Target, Glutaredoxin-1: MTITIYGRDNCSYCKRAVELAKQLKGHGYGDYEYIDITSAGINKETLSNLVGKPVDTIPQIFIHGEHIGGYTEFAALVSTL

Starting antibody Fv, numbered sequentially along each chain: VH: EVQLVESGGGLVQPGGSLRLSCAASEFNVSDYLMSWVRQAPGKGLEWVSVITAYGLIAYADSVKGRFTISRDNSKNTLYLQMNSLRAEDTGVYYCARQREAYFAYWGQGTLVTVSS VL: DIQMTQSPSSLSASVGDRVTITCQASQDLGGLLNWYQQKPGKAPKLLIFDDGDLQTGVPSRFSASGSGTDFTFTISSLQPEDIATYYCHQGLSLTSTFGQGTRLEIK

A model of the two together, with the target as the first chain:
Amino acid sequence: MTITIYGRDNCSYCKRAVELAKQLKGHGYGDYEYIDITSAGINKETLSNLVGKPVDTIPQIFIHGEHIGGYTEFAALVSTL
Amino acid sequence: EVQLVESGGGLVQPGGSLRLSCAASEFNVSDYLMSWVRQAPGKGLEWVSVITAYGLIAYADSVKGRFTISRDNSKNTLYLQMNSLRAEDTGVYYCARQREAYFAYWGQGTLVTVSS
Amino acid sequence: DIQMTQSPSSLSASVGDRVTITCQASQDLGGLLNWYQQKPGKAPKLLIFDDGDLQTGVPSRFSASGSGTDFTFTISSLQPEDIATYYCHQGLSLTSTFGQGTRLEIK
Repeated sequence: MTITIYGRDNCSYCKRAVELAKQLKGHGYGDYEYIDITSAGINKETLSNLVGKPVDTIPQIFIHGEHIGGYTEFAALVSTL
Repeated sequence: EVQLVESGGGLVQPGGSLRLSCAASEFNVSDYLMSWVRQAPGKGLEWVSVITAYGLIAYADSVKGRFTISRDNSKNTLYLQMNSLRAEDTGVYYCARQREAYFAYWGQGTLVTVSS
Repeated sequence: DIQMTQSPSSLSASVGDRVTITCQASQDLGGLLNWYQQKPGKAPKLLIFDDGDLQTGVPSRFSASGSGTDFTFTISSLQPEDIATYYCHQGLSLTSTFGQGTRLEIK
């Protein structure tokens, strides 16, 4: 399963999400993809459209193309391993 | 402006039940992490439960098996069903909207008193 | 669960004093800790979140610093309206936790 993280530099939660994605590798998950929203020109409105609901935080995490939430939801998932 | 209004508190005997409501305005409860936080008289804050935008639910150990968090999106309302109430459940119950790891928006609370 | 130990439990200070409250976590939080102010009969109010970021409308006399497990909350010059109970809080885990609180009074 592919993990995709939408985030940016200088974001403590985004850095923590990357570390969590590294922990999931080899536990039924593959490599992660990181999309820097600044470089990609993704603003809050664009990110909300990708998610299908309003979001106002980063990171936003997708697993196998399905949005699972932000950092808090992702951390909860990792803790169940 | 974002507003959260709790209701449903009251006096109940041990072993009884109450259902708390948190009516939200200016946002949809289904789009955010929503939590209940309580405070016993003269005591500190204690997190009780959370429901995430994706339906993940967690409870404090002290309430597991007795309390159920839920929401009704058509009424834009968060609920806390409290069963098998004990004296130590007495306190003010706050509804809070969570933004990642912190509670930016709080209701004014509703008082639950569990006493004979 | 992550345990939060807050010190002191109560504090009395004069207007104009520098006030310091500490919070210690049982696990490494990085720089991510939140601070709330609560006045009697009122809901808690977020003052500082994450890496010491000040919530909108909060006076600059409030600040916080720290990393790892040791965190400090500071009021640089105590004002009469700062009488309240202050709480630290971590929300990094789904099961978030608060410190036990610090009651601040004016001498």

All structures and outcomes here come from computational prediction, not measurement.

## Mutant 1

Aspartate goes in place of light Leu92, which rests against target Tyr13, Arg16 and Tyr71. For binding, the substitution is predicted to be very harmful. No reliable pose emerges. Despite the nearby arginine, a charge probably suits these aromatic rings poorly.

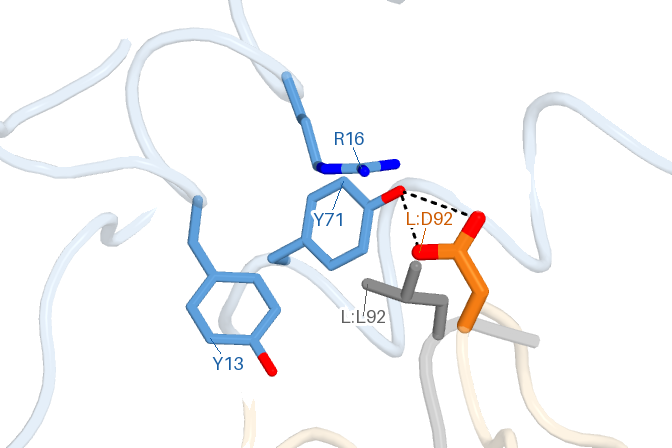
Aspartate for light Leu92 by target Tyr13, Arg16 and Tyr71, with old side chain gray, new orange and target blue. Dashes in these pictures mark polar contacts in a single prediction; a bond that most other predictions lack is treated as absent in the text.

## Mutant 2

Isoleucine replaces heavy Leu33, which contacts target Thr72 and Glu73; serine replaces heavy Ala53, which grazes target Lys53 and Glu73; and leucine replaces heavy Phe103, which has no lasting contact. Once these are in, predicted affinity is higher, and all are carried forward. Ile33 keeps only Thr72, while Ser53 hydrogen-bonds to the lysine. That bond may help, though no substitution is tested alone.

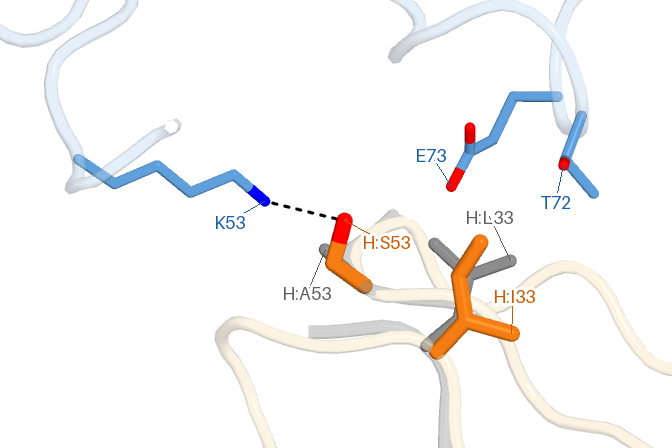
Isoleucine for heavy Leu33 and serine for heavy Ala53, with target Lys53, Thr72 and Glu73.

## Mutant 3

Phenylalanine stands in place of light Leu32, which lies against target Ser12 and Tyr13. The expected result is a loss of binding. The ring keeps both neighbors, but heavy Glu100 loses its packing with target Tyr71 and its bonds to the Tyr71 and Thr72 backbone. The added bulk may shift the binder.

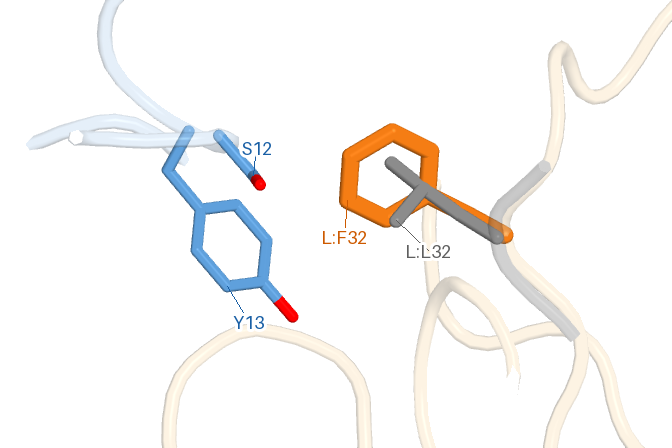
Phenylalanine for light Leu32 by target Ser12 and Tyr13, the old binder overlaid on the new pose.

## Mutant 4

Asparagine replaces heavy Glu100, which contacts target Tyr13 and hydrogen-bonds to Thr57, Tyr71 and Thr72. Methionine replaces light Asp50 and leucine light Asp51, bonded to target Tyr13 and Ser12 respectively. Against the best design so far, this mutant is predicted to bind far more weakly. Its placement is uncertain. Removing three hydrogen-bonding carboxylates is a plausible cause, but their shares cannot be separated.

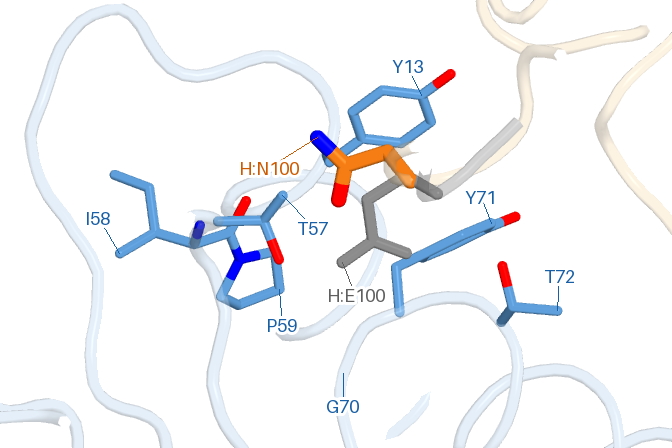
Asparagine for heavy Glu100, amid target residues including Tyr13, Thr57, Tyr71 and Thr72.

## Mutant 5

Asparagine takes the place of light Asp51, which hydrogen-bonds to target Ser12. For predicted binding, this is inconsequential, and aspartate stays. The amide makes the same bond, so the charge seems dispensable.

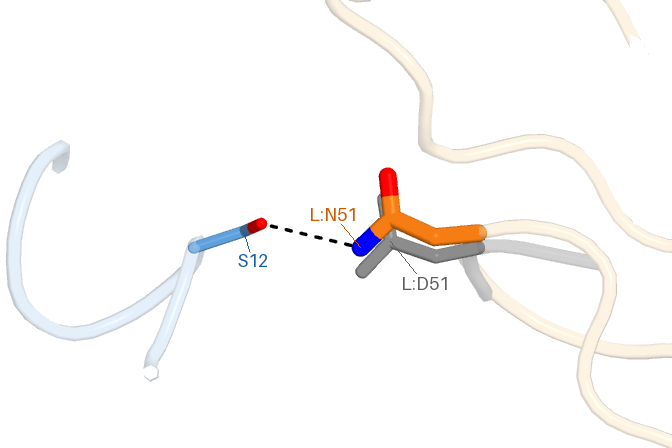
Asparagine for light Asp51, beside target Ser12.

## Mutant 6

Histidine replaces heavy Asp31, which leans on target Pro54. With it in the sequence, computed affinity is essentially unchanged, and it is not kept. Histidine also reaches target Lys53, and the backbone of light Leu29 gains a bond to target Arg16, to no evident benefit.

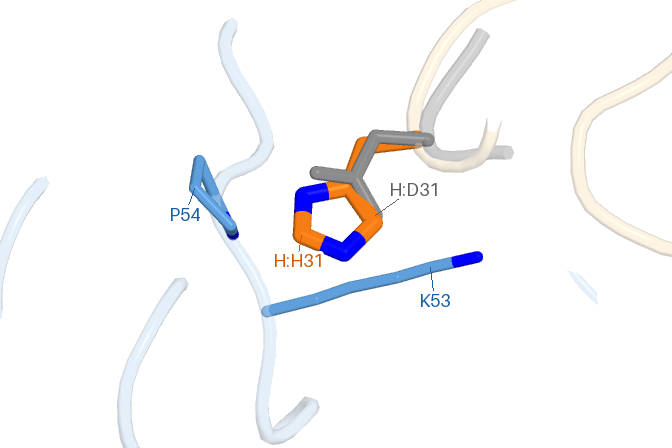
Histidine for heavy Asp31, with target Lys53 and Pro54.

## Mutant 7

Glutamate goes in place of light Asp51, the partner of target Ser12. Were the binder to adopt it, modelled binding would hardly change, so aspartate remains. The hydrogen bond survives, suggesting room for a longer polar side chain.

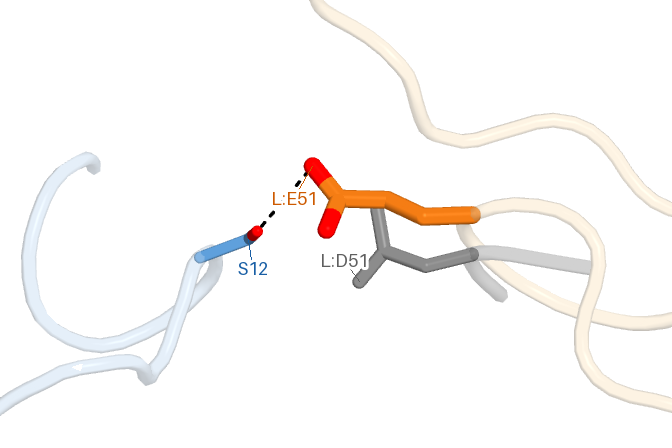
Glutamate for light Asp51, beside target Ser12.

## Mutant 8

Valine replaces heavy Ala101, which sits against target Tyr13. Compared with the best design so far, the mutant binds more weakly in the prediction. Valine adds contact with target Tyr71, and light Leu29 bonds to target Arg16. These gains do not explain the loss; a branched side chain may crowd the tyrosines.

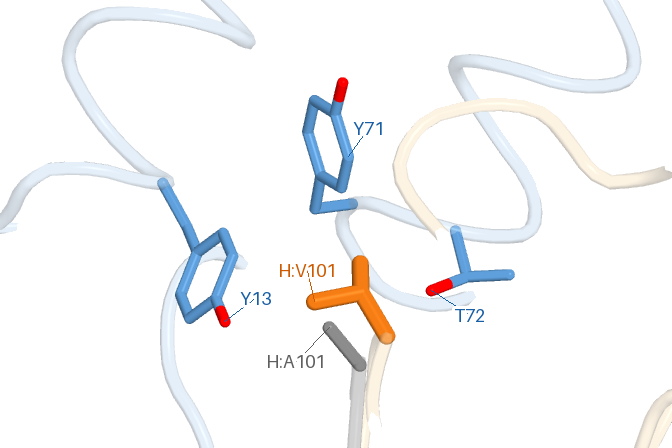
Valine for heavy Ala101, with target Tyr13, Tyr71 and Thr72.

## Mutant 9

Lysine takes the place of heavy Ala58, which makes no consistent target contact. For binding, it is predicted to be beneficial, and it is carried forward. Its long side chain reaches target Ser79 with a hydrogen bond, and the heavy Ser53 backbone gains one to target Glu73. These probably help offset lost packing of heavy Tyr54 with target His67 and light Leu92 with target Arg16.

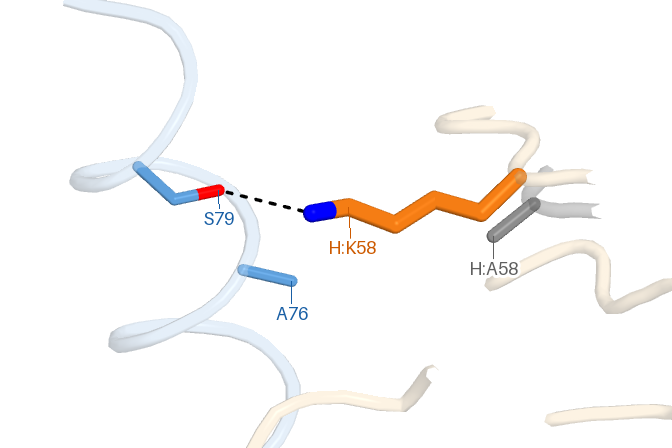
Lysine for heavy Ala58, near target Ala76 and Ser79.

## Mutant 10

Threonine replaces heavy Asn28 and tyrosine light Ser93, neither a regular contact, while phenylalanine replaces light Leu32, now against target Ser12, Tyr13 and Arg16. With all three present, expected affinity is lower. Thr28 stays clear, Tyr93 reaches target Ala75, and Phe32 keeps the same neighbors, but heavy Ser53 loses its backbone bond to target Glu73. Phenylalanine, unfavorable alone, is the likeliest cause.

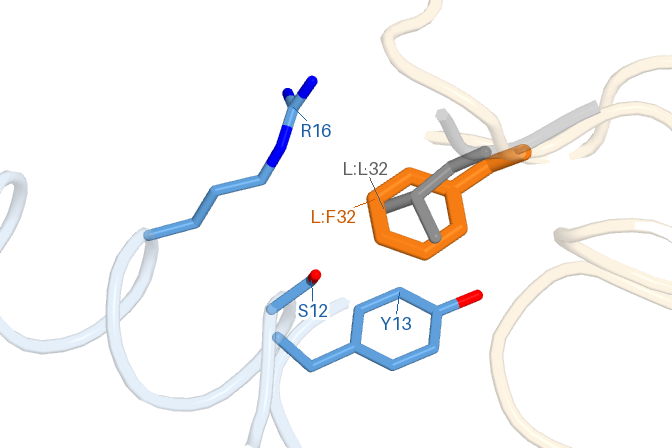
Phenylalanine for light Leu32, with target Ser12, Tyr13 and Arg16.

## Mutant 11

Threonine for heavy Asn28 and phenylalanine for light Leu32 return, joined by valine in place of light Leu92, which now only brushes target Tyr13, Arg16, Tyr71, Thr72 and Ala75. Taking these on would bring a large predicted loss of binding. Valine grazes just Arg16 and Tyr71, and heavy Lys58 lets go of target Ser79. The shorter side chain may compound phenylalanine's cost, though it is not tested alone.

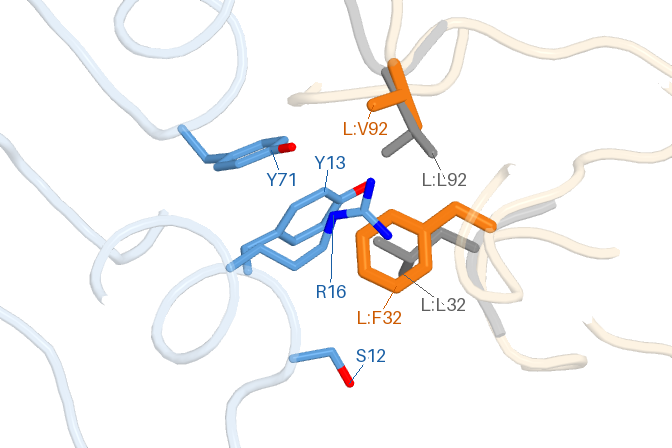
Phenylalanine for light Leu32 and valine for light Leu92, with target Ser12, Tyr13, Arg16 and Tyr71.

## Mutant 12

Isoleucine replaces heavy Leu56, which touches target Ala76; proline replaces light Gly31 and tyrosine light Ser93, both without regular contacts. This mutant and the best design so far are predicted to bind about equally, so nothing is kept. Ile56 loses Ala76, Pro31 skims target Ser12, and Tyr93 meets target Ala75. Heavy Tyr54 bonds to target His67, while heavy Ser53 and Lys58 lose bonds to target Glu73 and Ser79. Gains and losses may cancel.

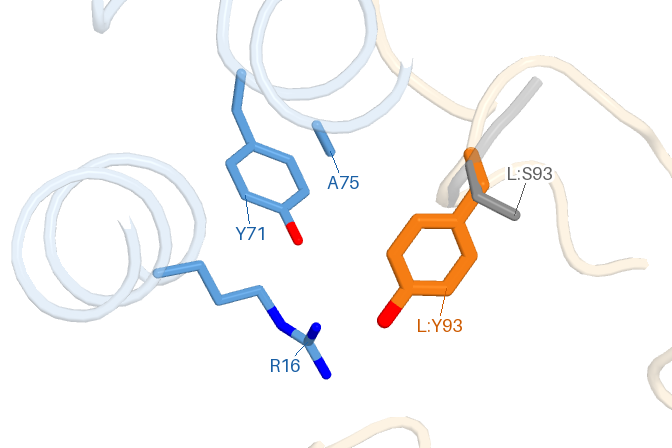
Tyrosine for light Ser93, with target Arg16, Tyr71 and Ala75.

## Mutant 13

Leucine goes in place of heavy Tyr54, which lies against target Ile68, Glu73 and Leu77 and bonds to the backbone of the latter two. For computed binding, this matters little, and tyrosine stays. Leucine retains only Ile68, and heavy Ser53 loses its backbone bond to target Glu73. Hydrophobic contact with Ile68 may be what counts most.

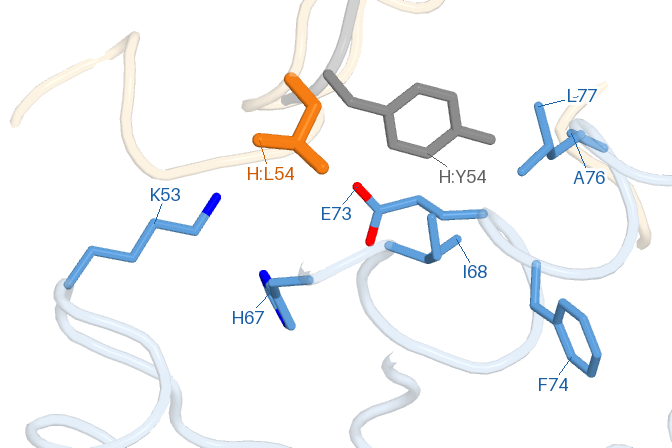
Leucine for heavy Tyr54, amid target residues including Ile68, Glu73 and Leu77.

## Mutant 14

Tyrosine replaces heavy Thr52, next to target Glu73; threonine replaces heavy Arg99, which salt-bridges target Asp56 and touches Thr57; and methionine replaces heavy Ala101, which packs and bonds with target Tyr13. Once these are in, predicted affinity is much lower. No dependable complex is modelled. Losing the salt bridge and enlarging two small residues could each contribute.

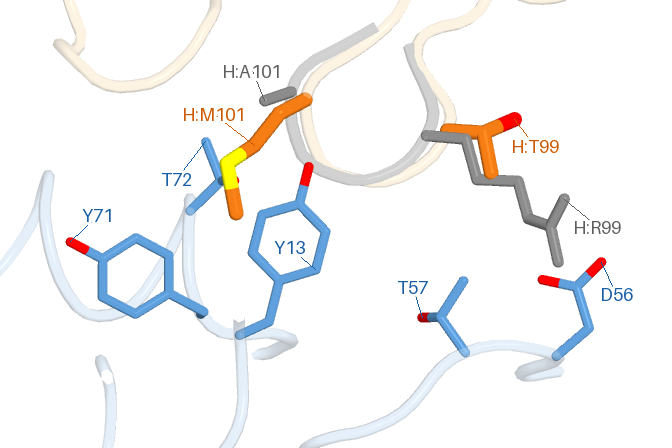
Methionine for heavy Ala101 and threonine for heavy Arg99, overlaid on the earlier pose near target Tyr13, Asp56 and Thr57.

## Mutant 15

Proline alone takes the place of light Gly31, which has no stable target contact. The expected result is a severe loss of binding. The pose is unresolved. Proline might constrain the loop, but it was tolerated in mutant 12, so any such effect depends on context, and the contacts offer no explanation.

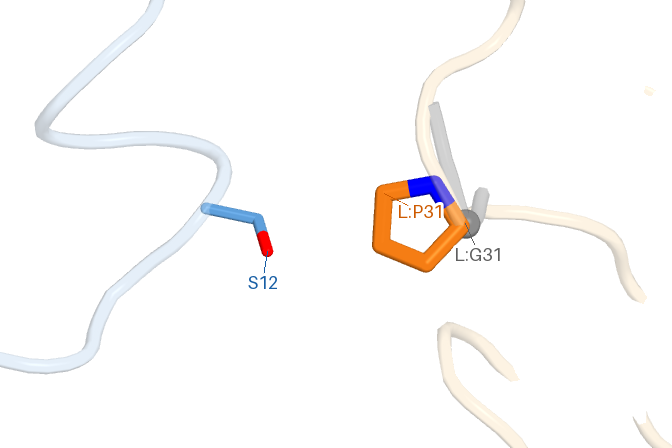
Proline for light Gly31, overlaid on the earlier pose beside target Ser12.

## Mutant 16

Phenylalanine replaces heavy Tyr54, against target Ile68, Glu73 and Leu77; glycine replaces heavy Leu56, against target Ala76; and tyrosine replaces light Asp51, bonded to target Ser12. Relative to the best design so far, modelled binding is far weaker. The binder finds no convincing position. Since leucine is tolerated at heavy 54, the lost hydroxyl seems a less likely cause than the other substitutions.

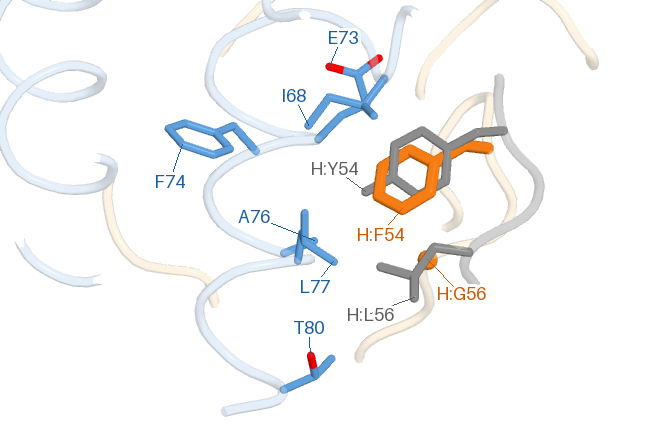
Phenylalanine for heavy Tyr54 and glycine for heavy Leu56, near target Ile68, Glu73, Ala76 and Leu77.

## Mutant 17

Alanine replaces heavy Ser30, which grazes target Lys53; glycine replaces heavy Thr52, against target Glu73; and tryptophan replaces heavy Tyr54, against target Ile68, Glu73 and Leu77. For binding, the combination is predicted to be beneficial, and it is kept. Ala30 and Gly52 only skim their neighbors. Tryptophan preserves the packing and bonds to the Ile68 backbone instead of those of Glu73 and Leu77. Heavy Glu100 trades packing on target Thr57 for Thr72, and heavy Ser53 loses a bond to target Lys53. Glycine may make room for the larger ring, but credit cannot be divided.

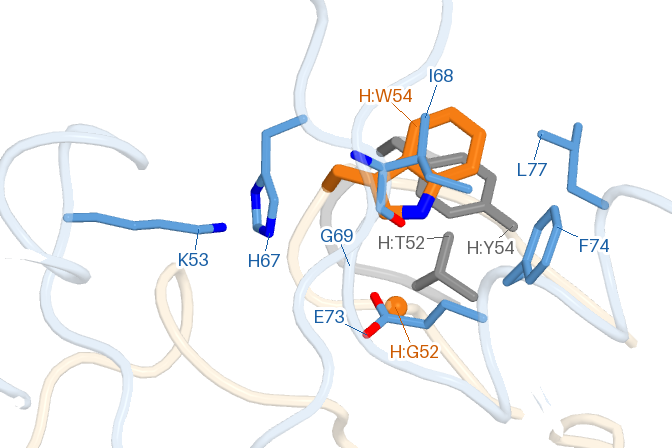
Tryptophan for heavy Tyr54 and glycine for heavy Thr52, amid target residues including Ile68, Glu73 and Leu77.

## The resulting design

Mutant 17 is the overall best, predicted to bind far better than the start: VH: EVQLVESGGGLVQPGGSLRLSCAASEFNVADYIMSWVRQAPGKGLEWVSVIGSWGLIKYADSVKGRFTISRDNSKNTLYLQMNSLRAEDTGVYYCARQREAYLAYWGQGTLVTVSS VL: DIQMTQSPSSLSASVGDRVTITCQASQDLGGLLNWYQQKPGKAPKLLIFDDGDLQTGVPSRFSASGSGTDFTFTISSLQPEDIATYYCHQGLSLTSTFGQGTRLEIK

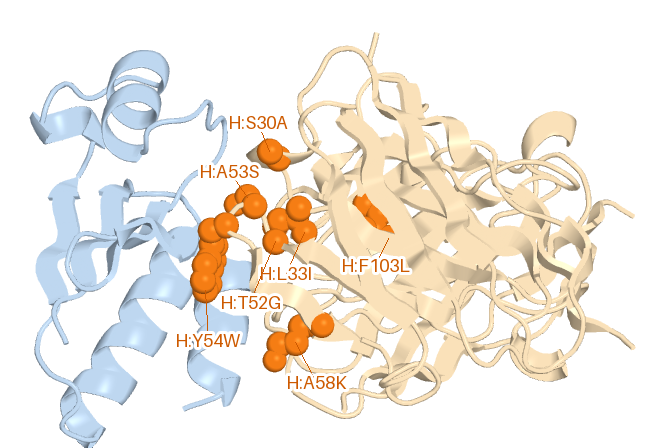
The final complex, target pale blue and binder pale orange, with changed side chains as orange spheres.

## What the predictions favor

The predictions favor retaining a polar core: heavy Glu100 bonded to target Tyr71 and Thr72, heavy Arg99 paired with target Asp56, and light Asp50 bonded to target Tyr13. These were only changed in combinations, so their individual worth is uncertain. Target Ser12 accepts aspartate, asparagine or glutamate at light 51.

Around target Tyr13 and Tyr71, modest nonpolar side chains fare best: alanine at heavy 101 and leucine at light 32 and 92. Target Ile68 and Leu77 accommodate a large hydrophobic residue at heavy 54, with tryptophan alongside heavy Gly52 in the best design. Serine at heavy 53 supplies hydrogen bonds to target Glu73. Lysine at heavy 58 is favored, although its bond to target Ser79 is not a steady feature of the final model.

The predictions argue against aspartate at light 92, phenylalanine at light 32, valine at heavy 101, proline alone at light 31, and removing several core polar contacts at once.